Mutating an antibody Fv against an Ethylene-overproduction protein 1-like target

The binder covers a mostly helical surface of Ethylene-overproduction protein 1-like, from Pentapetalae, where hydrophobic side chains lie among glutamines and charged residues. The target sequence may represent just one domain.

Target: MDDHKEAEAIAELTKVISFKPDLQLLHLRAASYDSMGDLTSTIRDCEAALCLDSSHTDTLDLYQKVQQRAKEQLPT

Starting Fv: VH: EVQLVESGGGLVQPGGSLRLSCAASGFSISDYPMHWVRQAPGKGLEWVASISLDYGATYYADSVKGRFTISADTSKNTAYLQMNSLRAEDTAVYYCARNGGLGILSVTLEYWGQGTLVTVSS VL: DIQMTQSPSSLSASVGDRVTITCRASQSIYNFLAWYQQKPGKAPKLLIYSADYLESGVPSRFSGSRSGTDFTLTISSLQPEDFATYYCQQGRGPRATFGEGTKVEIK

Here is the predicted structure of the unmutated complex.
Amino acid sequence: MDDHKEAEAIAELTKVISFKPDLQLLHLRAASYDSMGDLTSTIRDCEAALCLDSSHTDTLDLYQKVQQRAKEQLPT
Amino acid sequence: EVQLVESGGGLVQPGGSLRLSCAASGFSISDYPMHWVRQAPGKGLEWVASISLDYGATYYADSVKGRFTISADTSKNTAYLQMNSLRAEDTAVYYCARNGGLGILSVTLEYWGQGTLVTVSS
Amino acid sequence: DIQMTQSPSSLSASVGDRVTITCRASQSIYNFLAWYQQKPGKAPKLLIYSADYLESGVPSRFSGSRSGTDFTLTISSLQPEDFATYYCQQGRGPRATFGEGTKVEIK
Repeated sequence: MDDHKEAEAIAELTKVISFKPDLQLLHLRAASYDSMGDLTSTIRDCEAALCLDSSHTDTLDLYQKVQQRAKEQLPT
Repeated sequence: EVQLVESGGGLVQPGGSLRLSCAASGFSISDYPMHWVRQAPGKGLEWVASISLDYGATYYADSVKGRFTISADTSKNTAYLQMNSLRAEDTAVYYCARNGGLGILSVTLEYWGQGTLVTVSS
Repeated sequence: DIQMTQSPSSLSASVGDRVTITCRASQSIYNFLAWYQQKPGKAPKLLIYSADYLESGVPSRFSGSRSGTDFTLTISSLQPEDFATYYCQQGRGPRATFGEGTKVEIK
């Protein structure tokens, strides 16, 4: 998988999100961070999206999956 | 291993103040939200306060808002609960707990300390 | 504020019984629901998080489920060490609320 394309997508989304926070764009940026394996950035964008719409199903599903993956990867 | 050790409980008069400490080891309190939960004698559990150093945010139950302050010192890896204007109904065992996840919107209390007793009585 | 209605407040059961405890949230909490076990004089212990995920080290006889705003903790075959008080907790943060608790006693 080519992480360069994900990083370019994140940069473009960040410009638009900085102008006007948006549920769909925050979700898309979270998904892009998830594709790169950046657990912390995924979680922060999921939570920002959920602050705009706390019932957004696709974001809730992504959020649950990345939190579970973080528990499995981080030592206890 | 994750460990949480509360201290600072004791007997205090109504209107008094007390500061609880929660010394953490096995993880950095910069990474995980930290919580205080209390349990009055013979009663159930009540969430009291939370802090996320990553988000720079604090949250409180309505019953303690304005009287209690949660804080942390990363150099000591220790969370604190400053309790002011104490009332008889604040009498409880106070537990600190570490959140299971890294964010603030999914609160789970994965690791708990042993608790410290606060008694508010004249 | 989200209310958690937990039932029953107590129950009596025999070793080997299947036990179910329920919690109902006053509004949607998605799957942000945890279950805790507490024995006298001890801190609570996390059993289930995210409604149906088993915490590491917790026996597989414990399970959780969700149907809308109704949540169930099930112990498939009660063991002597399972006599304790159980609490549900909504964690759709940044705030949290516990149910009233269910005391499970030996019959």

Every structure and outcome here comes from computation, with nothing measured in the laboratory. Binder residues carry H: or L: for the heavy or light chain, and target residues have no prefix. Numbering is sequential along each chain, not by an antibody scheme.

Initially, CDR-H3 contacts Ile43, Glu47, Tyr63 and Leu74, while the light chain reaches from Ser54 to Lys71. Each variant is built on, and compared with, the working design, meaning the best so far.

1. H:Leu53Pro + H:Leu105Met + L:Asn31Arg is predicted to bind more tightly. In CDR-H3, H:Met105 keeps the leucine's packing and backbone hydrogen bond with Glu47 and adds both kinds of contact with Tyr63, perhaps because its unbranched side chain adapts more easily. L:Arg31 rests against Gln64 instead of hydrogen bonding to it, and H:53 makes no lasting contact before or after. Credit cannot be divided among the three, which all enter the working design.

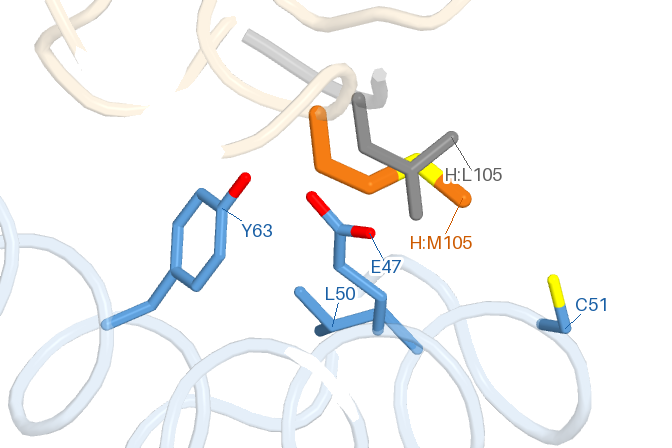
H:Leu105Met near Glu47 and Tyr63, with the old side chain gray, the new one orange and target residues blue. Only one of the repeated predictions is pictured each time, with dashes for its possible hydrogen bonds; the discussion ignores those that don't recur across predictions.

2. With H:Leu102Trp + L:Tyr49His + L:Arg92Ser, predicted affinity decreases sharply. The tryptophan keeps the packing on Ile43, Ala70 and Leu74 and reaches Leu39, but the backbone hydrogen bond to Gln67 disappears. Framework residue L:Tyr49 had hydrogen bonded to Gln68 and lain against Lys71; histidine offers only a hydrogen bond to Lys71. In CDR-L3, the short serine loses the bond to Ser54. Added hydrophobic contact apparently cannot offset these losses.

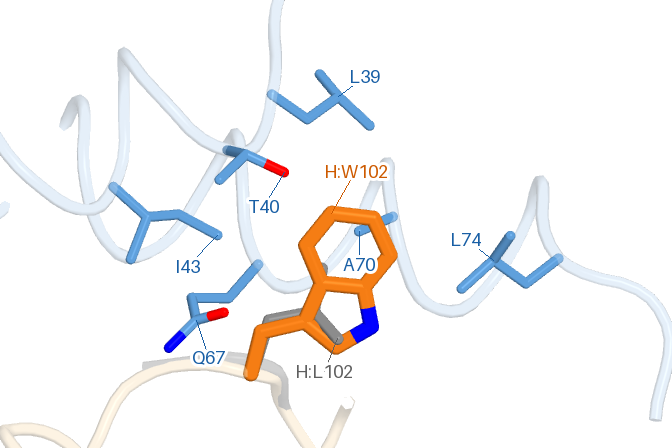
H:Leu102Trp beside Leu39, Ile43, Ala70 and Leu74.

3. H:Gly103Asn + L:Arg92Y­r scores far below the working design. No reliable binding arrangement emerges, so new contacts cannot be read. H:Gly103 sits close to Ile43, Glu47, Tyr63 and Gln67, where a side chain might not fit, although this pair of mutations cannot establish the cause.

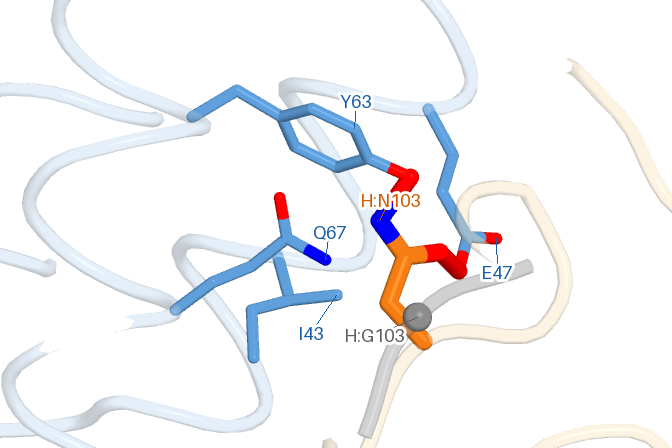
H:Gly103Asn among Ile43, Glu47, Tyr63 and Gln67.

4. The modelled interface deteriorates greatly with H:Gly101Asp + L:Tyr53Gly, and the Fv cannot be placed with confidence. Glycine removes the CDR-L2 ring that lay against Gln68, while aspartate adds bulk and charge where CDR-H3 only grazed Gln67. Either could be responsible.

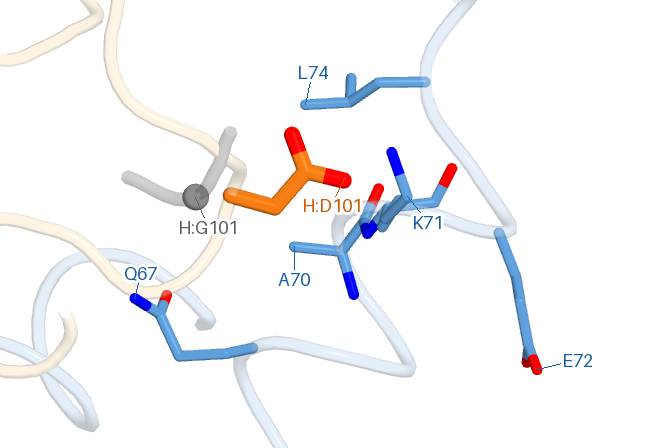
H:Gly101Asp near Gln67 and Lys71, overlaid on the earlier design's pose.

5. L:Tyr49Lys alone is predicted to bind much more weakly. A ring that engaged Gln68 and Lys71 gives way to a positive charge beside Lys71, and the salt bridge from L:Glu55 to that lysine is lost. Repulsion probably contributes, though the poor result of the histidine variant suggests that losing the tyrosine may itself matter.

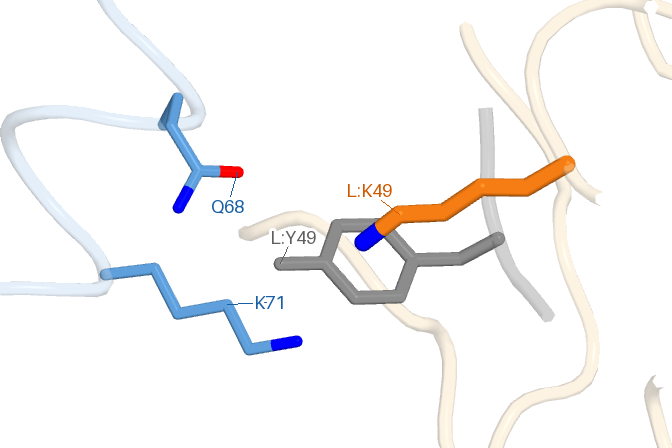
L:Tyr49Lys next to Gln68 and Lys71.

6. Predicted affinity decreases steeply for H:Ile104Glu + H:Ser106Leu + L:Tyr30Gln, which yields no dependable model of the complex. The backbone of H:Ile104 had bonded to Glu47 and Tyr63, so glutamate here could bring like charges together. The variant also enlarges a small residue against Tyr63 and removes the CDR-L1 tyrosine that covered Leu60 and hydrogen bonded to Asp61.

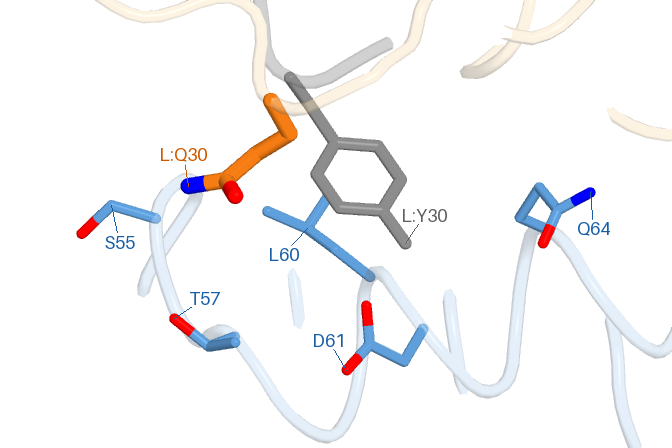
L:Tyr30Gln beside Leu60 and Asp61.

7. H:Tyr111Phe + L:Phe32Tyr + L:Arg92Thr scores below the working design. H:Phe111 settles against Thr76, which the tyrosine hardly reached. However, L:Tyr32 keeps only Leu60 of the phenylalanine's two partners, losing Tyr63, and threonine, like serine, fails to hold Ser54. The two light-chain losses plausibly outweigh the gain.

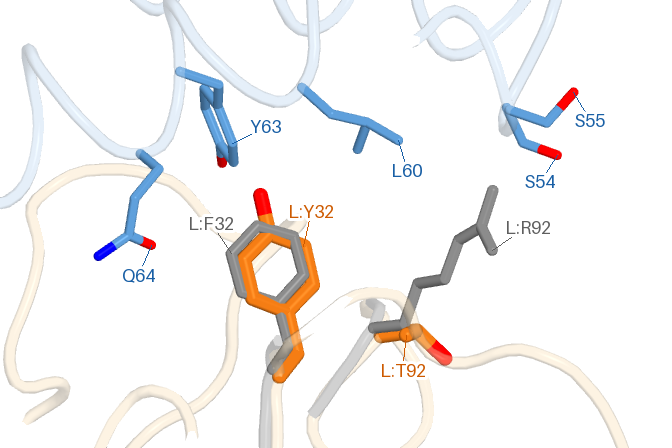
L:Phe32Tyr and L:Arg92Thr with Ser54, Leu60 and Tyr63.

8. H:Gly103Asn + H:Glu110Asn + H:Tyr111Asn is predicted to bind far more weakly, with no trustworthy placement on the target. A neutral amide at H:110 cannot maintain the salt bridge to Lys71, whereas H:Tyr111 had little contact to lose. Asparagine at H:103 again accompanies a large decline, consistent with crowding but not proof of it.

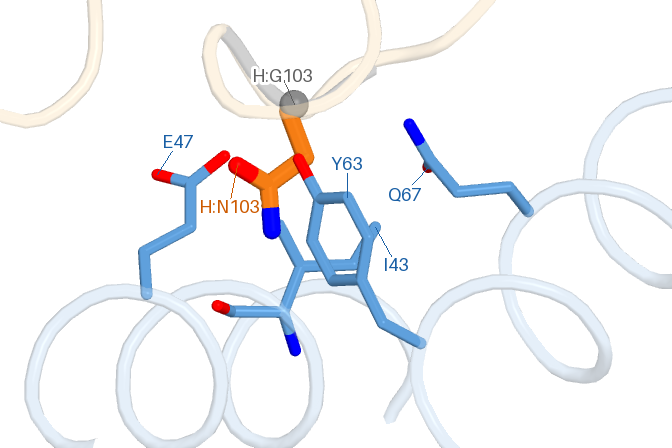
H:Gly103Asn superposed on the earlier design's pose, near Ile43, Glu47, Tyr63 and Gln67.

9. With H:Leu102Met + H:Met105Phe + L:Tyr49Val, the modelled interface deteriorates severely and the binding arrangement becomes uncertain. Three well-connected positions change together. A rigid ring may fit poorly against Glu47 and Tyr63, and valine has neither the tyrosine's broad face for Lys71 nor its hydroxyl for Gln68.

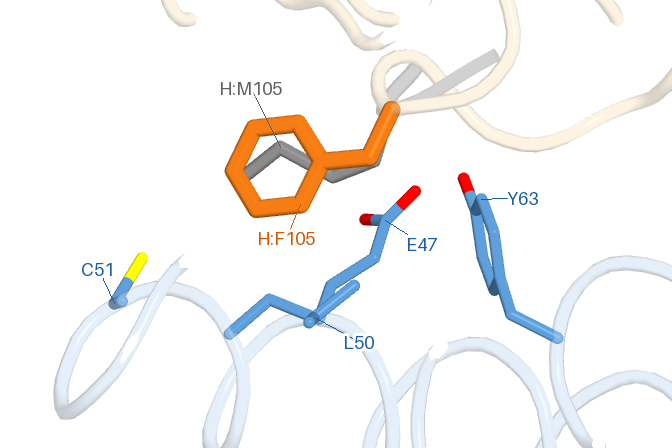
H:Met105Phe near Glu47, Leu50 and Tyr63.

10. Predicted affinity decreases with H:Leu102Tyr + H:Met105Pro, and the Fv docks differently. H:Tyr102 leaves the patch around Ala70 and Leu74 for Ile10 and Tyr33, while H:Pro105 meets Ala48. Proline lacks an amide hydrogen and restricts the backbone, which could explain the loss of the bonds to Glu47 and Tyr63.

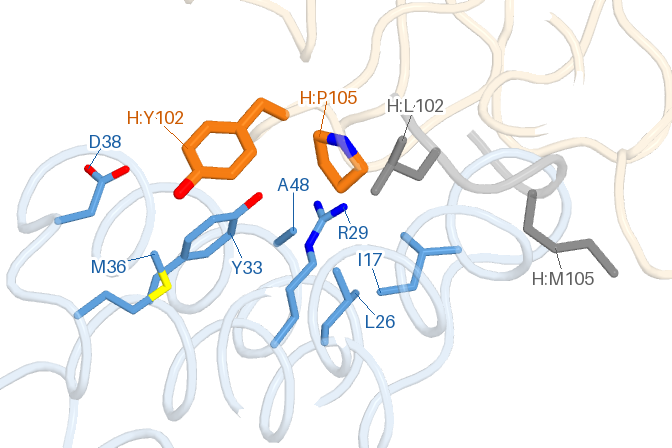
H:Met105Pro and H:Leu102Tyr near Tyr33 and Ala48, with the old binder overlaid on the new pose.

11. L:Pro94Gly scores above the working design and is carried forward. Neither residue makes lasting contact with the target. Elsewhere, H:Met105 gains packing on Leu50 and H:Ser106 loses it on Tyr63. A more flexible CDR-L3 may help, but the contacts do not explain the gain.

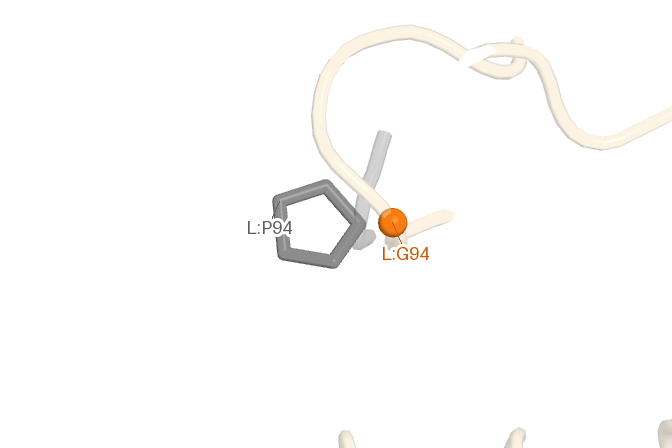
L:Pro94Gly, with no target residue near enough to draw.

12. H:Gly101Arg + H:Leu102Trp is predicted to bind much more weakly. Arginine merely brushes Gln67 and Leu74, while tryptophan shifts toward Thr40, abandoning Ala70 and Leu74. Backbone bonds from H:102 and H:Gly103 to Gln67, and from H:Met105 to Glu47, vanish. Despite new contacts, including a salt bridge from H:Asp54 to Arg44, the extra bulk seems to dislodge the loop.

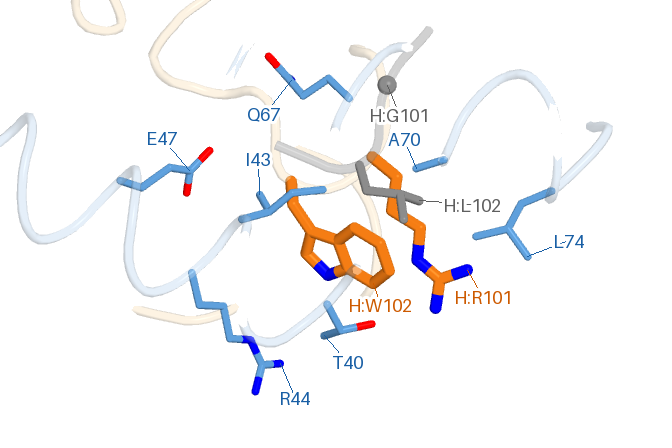
H:Gly101Arg and H:Leu102Trp near Thr40, Ile43, Gln67 and Leu74.

13. The modelled interface improves with H:Tyr32Gln + L:Arg92Tyr. In CDR-H1, glutamine packs against Leu74, which tyrosine scarcely touched, and H:Val2 and H:Phe27 gain contacts with the target's tail. L:Tyr92 preserves the hydrogen bond to the Ser54 backbone and adds packing there, suggesting that reach matters more than charge. Its acceptance also points toward H:Gly103Asn as the problem in variant 3. Both mutations are kept.

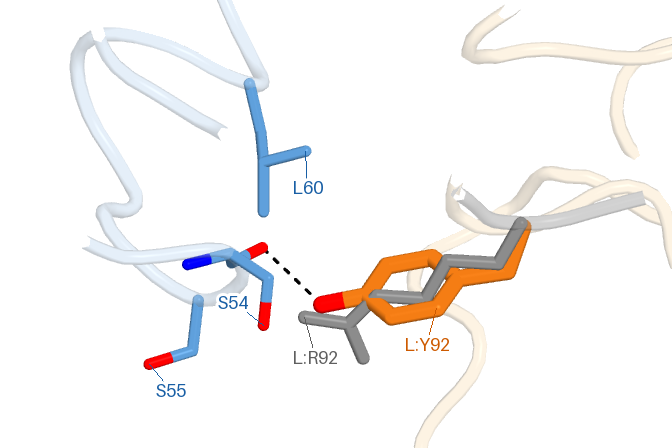
L:Arg92Tyr beside Ser54, Ser55 and Leu60.

14. Predicted affinity increases with H:Gly100Leu + L:Ser50Tyr + L:Tyr53Phe. Leucine packs against Lys71, which glycine only skimmed. In CDR-L2, L:Tyr50 trades a hydrogen bond to Gln64 for a ring spread across Gln64, Gln67 and Gln68, and L:Phe53 retains the Gln68 contact without a hydroxyl. Lysine and glutamine have nonpolar stems, so covering them plausibly helps. The three join the working design together.

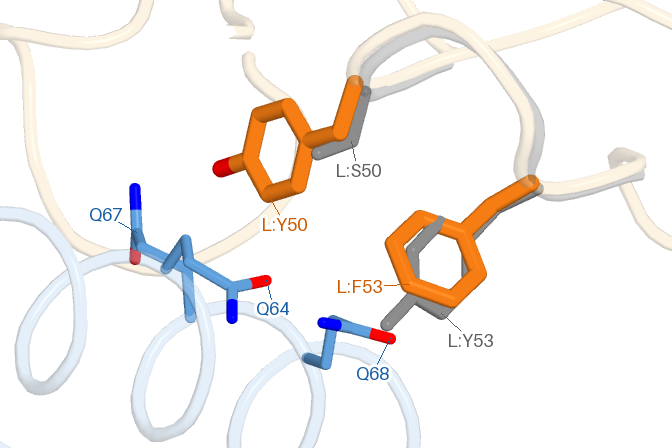
L:Ser50Tyr and L:Tyr53Phe against Gln64, Gln67 and Gln68.

15. H:Ser106Leu alone scores below the working design. The serine's hydrogen bond to Gln67, gained in variant 14, is replaced by packing, and L:Tyr30 loses its contacts with Gln64 and the Asp61 backbone. A small polar residue appears to suit this spot better, in keeping with variant 6.

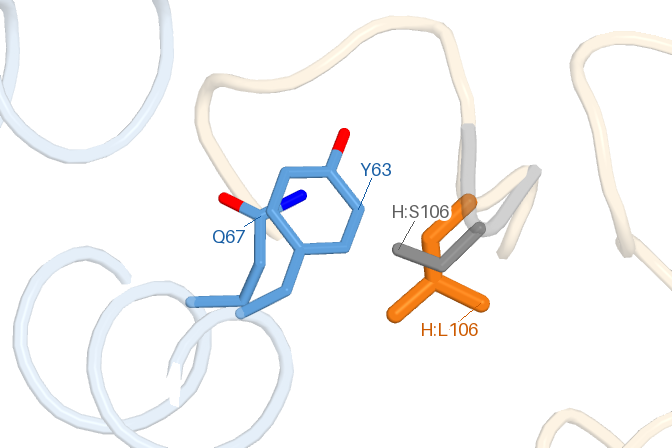
H:Ser106Leu beside Tyr63 and Gln67.

The best design overall is variant 14, which incorporates variants 1, 11 and 13. Its interface is modelled with confidence, and it is predicted to bind far more tightly than the starting Fv.

Final Fv: VH: EVQLVESGGGLVQPGGSLRLSCAASGFSISDQPMHWVRQAPGKGLEWVASISPDYGATYYADSVKGRFTISADTSKNTAYLQMNSLRAEDTAVYYCARNLGLGIMSVTLEYWGQGTLVTVSS VL: DIQMTQSPSSLSASVGDRVTITCRASQSIYRFLAWYQQKPGKAPKLLIYYADFLESGVPSRFSGSRSGTDFTLTISSLQPEDFATYYCQQGYGGRATFGEGTKVEIK

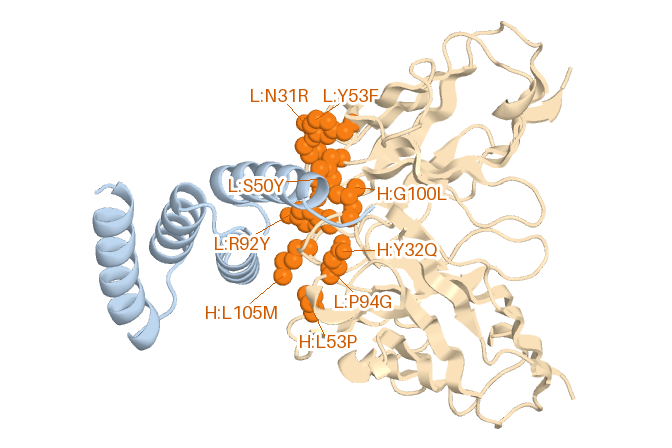
The final complex, with the target pale blue, the binder pale orange and side chains that differ from the start as orange spheres.

The predictions favor a binder whose CDR-H3 backbone, from H:102 to H:105, hydrogen bonds to Glu47, Tyr63 and Gln67. That loop does best with glycine at H:101 and H:103, leucine at H:102 against Leu39, Ala70 and Leu74, flexible methionine at H:105 and small, polar serine at H:106. Lys71 is best served by packing from H:Leu100 and L:Tyr49 and by salt bridges from H:Glu110 and L:Glu55. Aromatic rings at L:30, L:32, L:50 and L:53 suit the helix from Leu60 to Gln68, while L:Tyr92 reaches Ser54 and H:Gln32 meets Leu74.

The models most directly disfavor lysine at L:49, beside Lys71, and leucine at H:106. Evidence from combined mutations also argues against enlarging H:101 to H:103, placing an acid at H:104, stiffening H:105 or shortening L:92.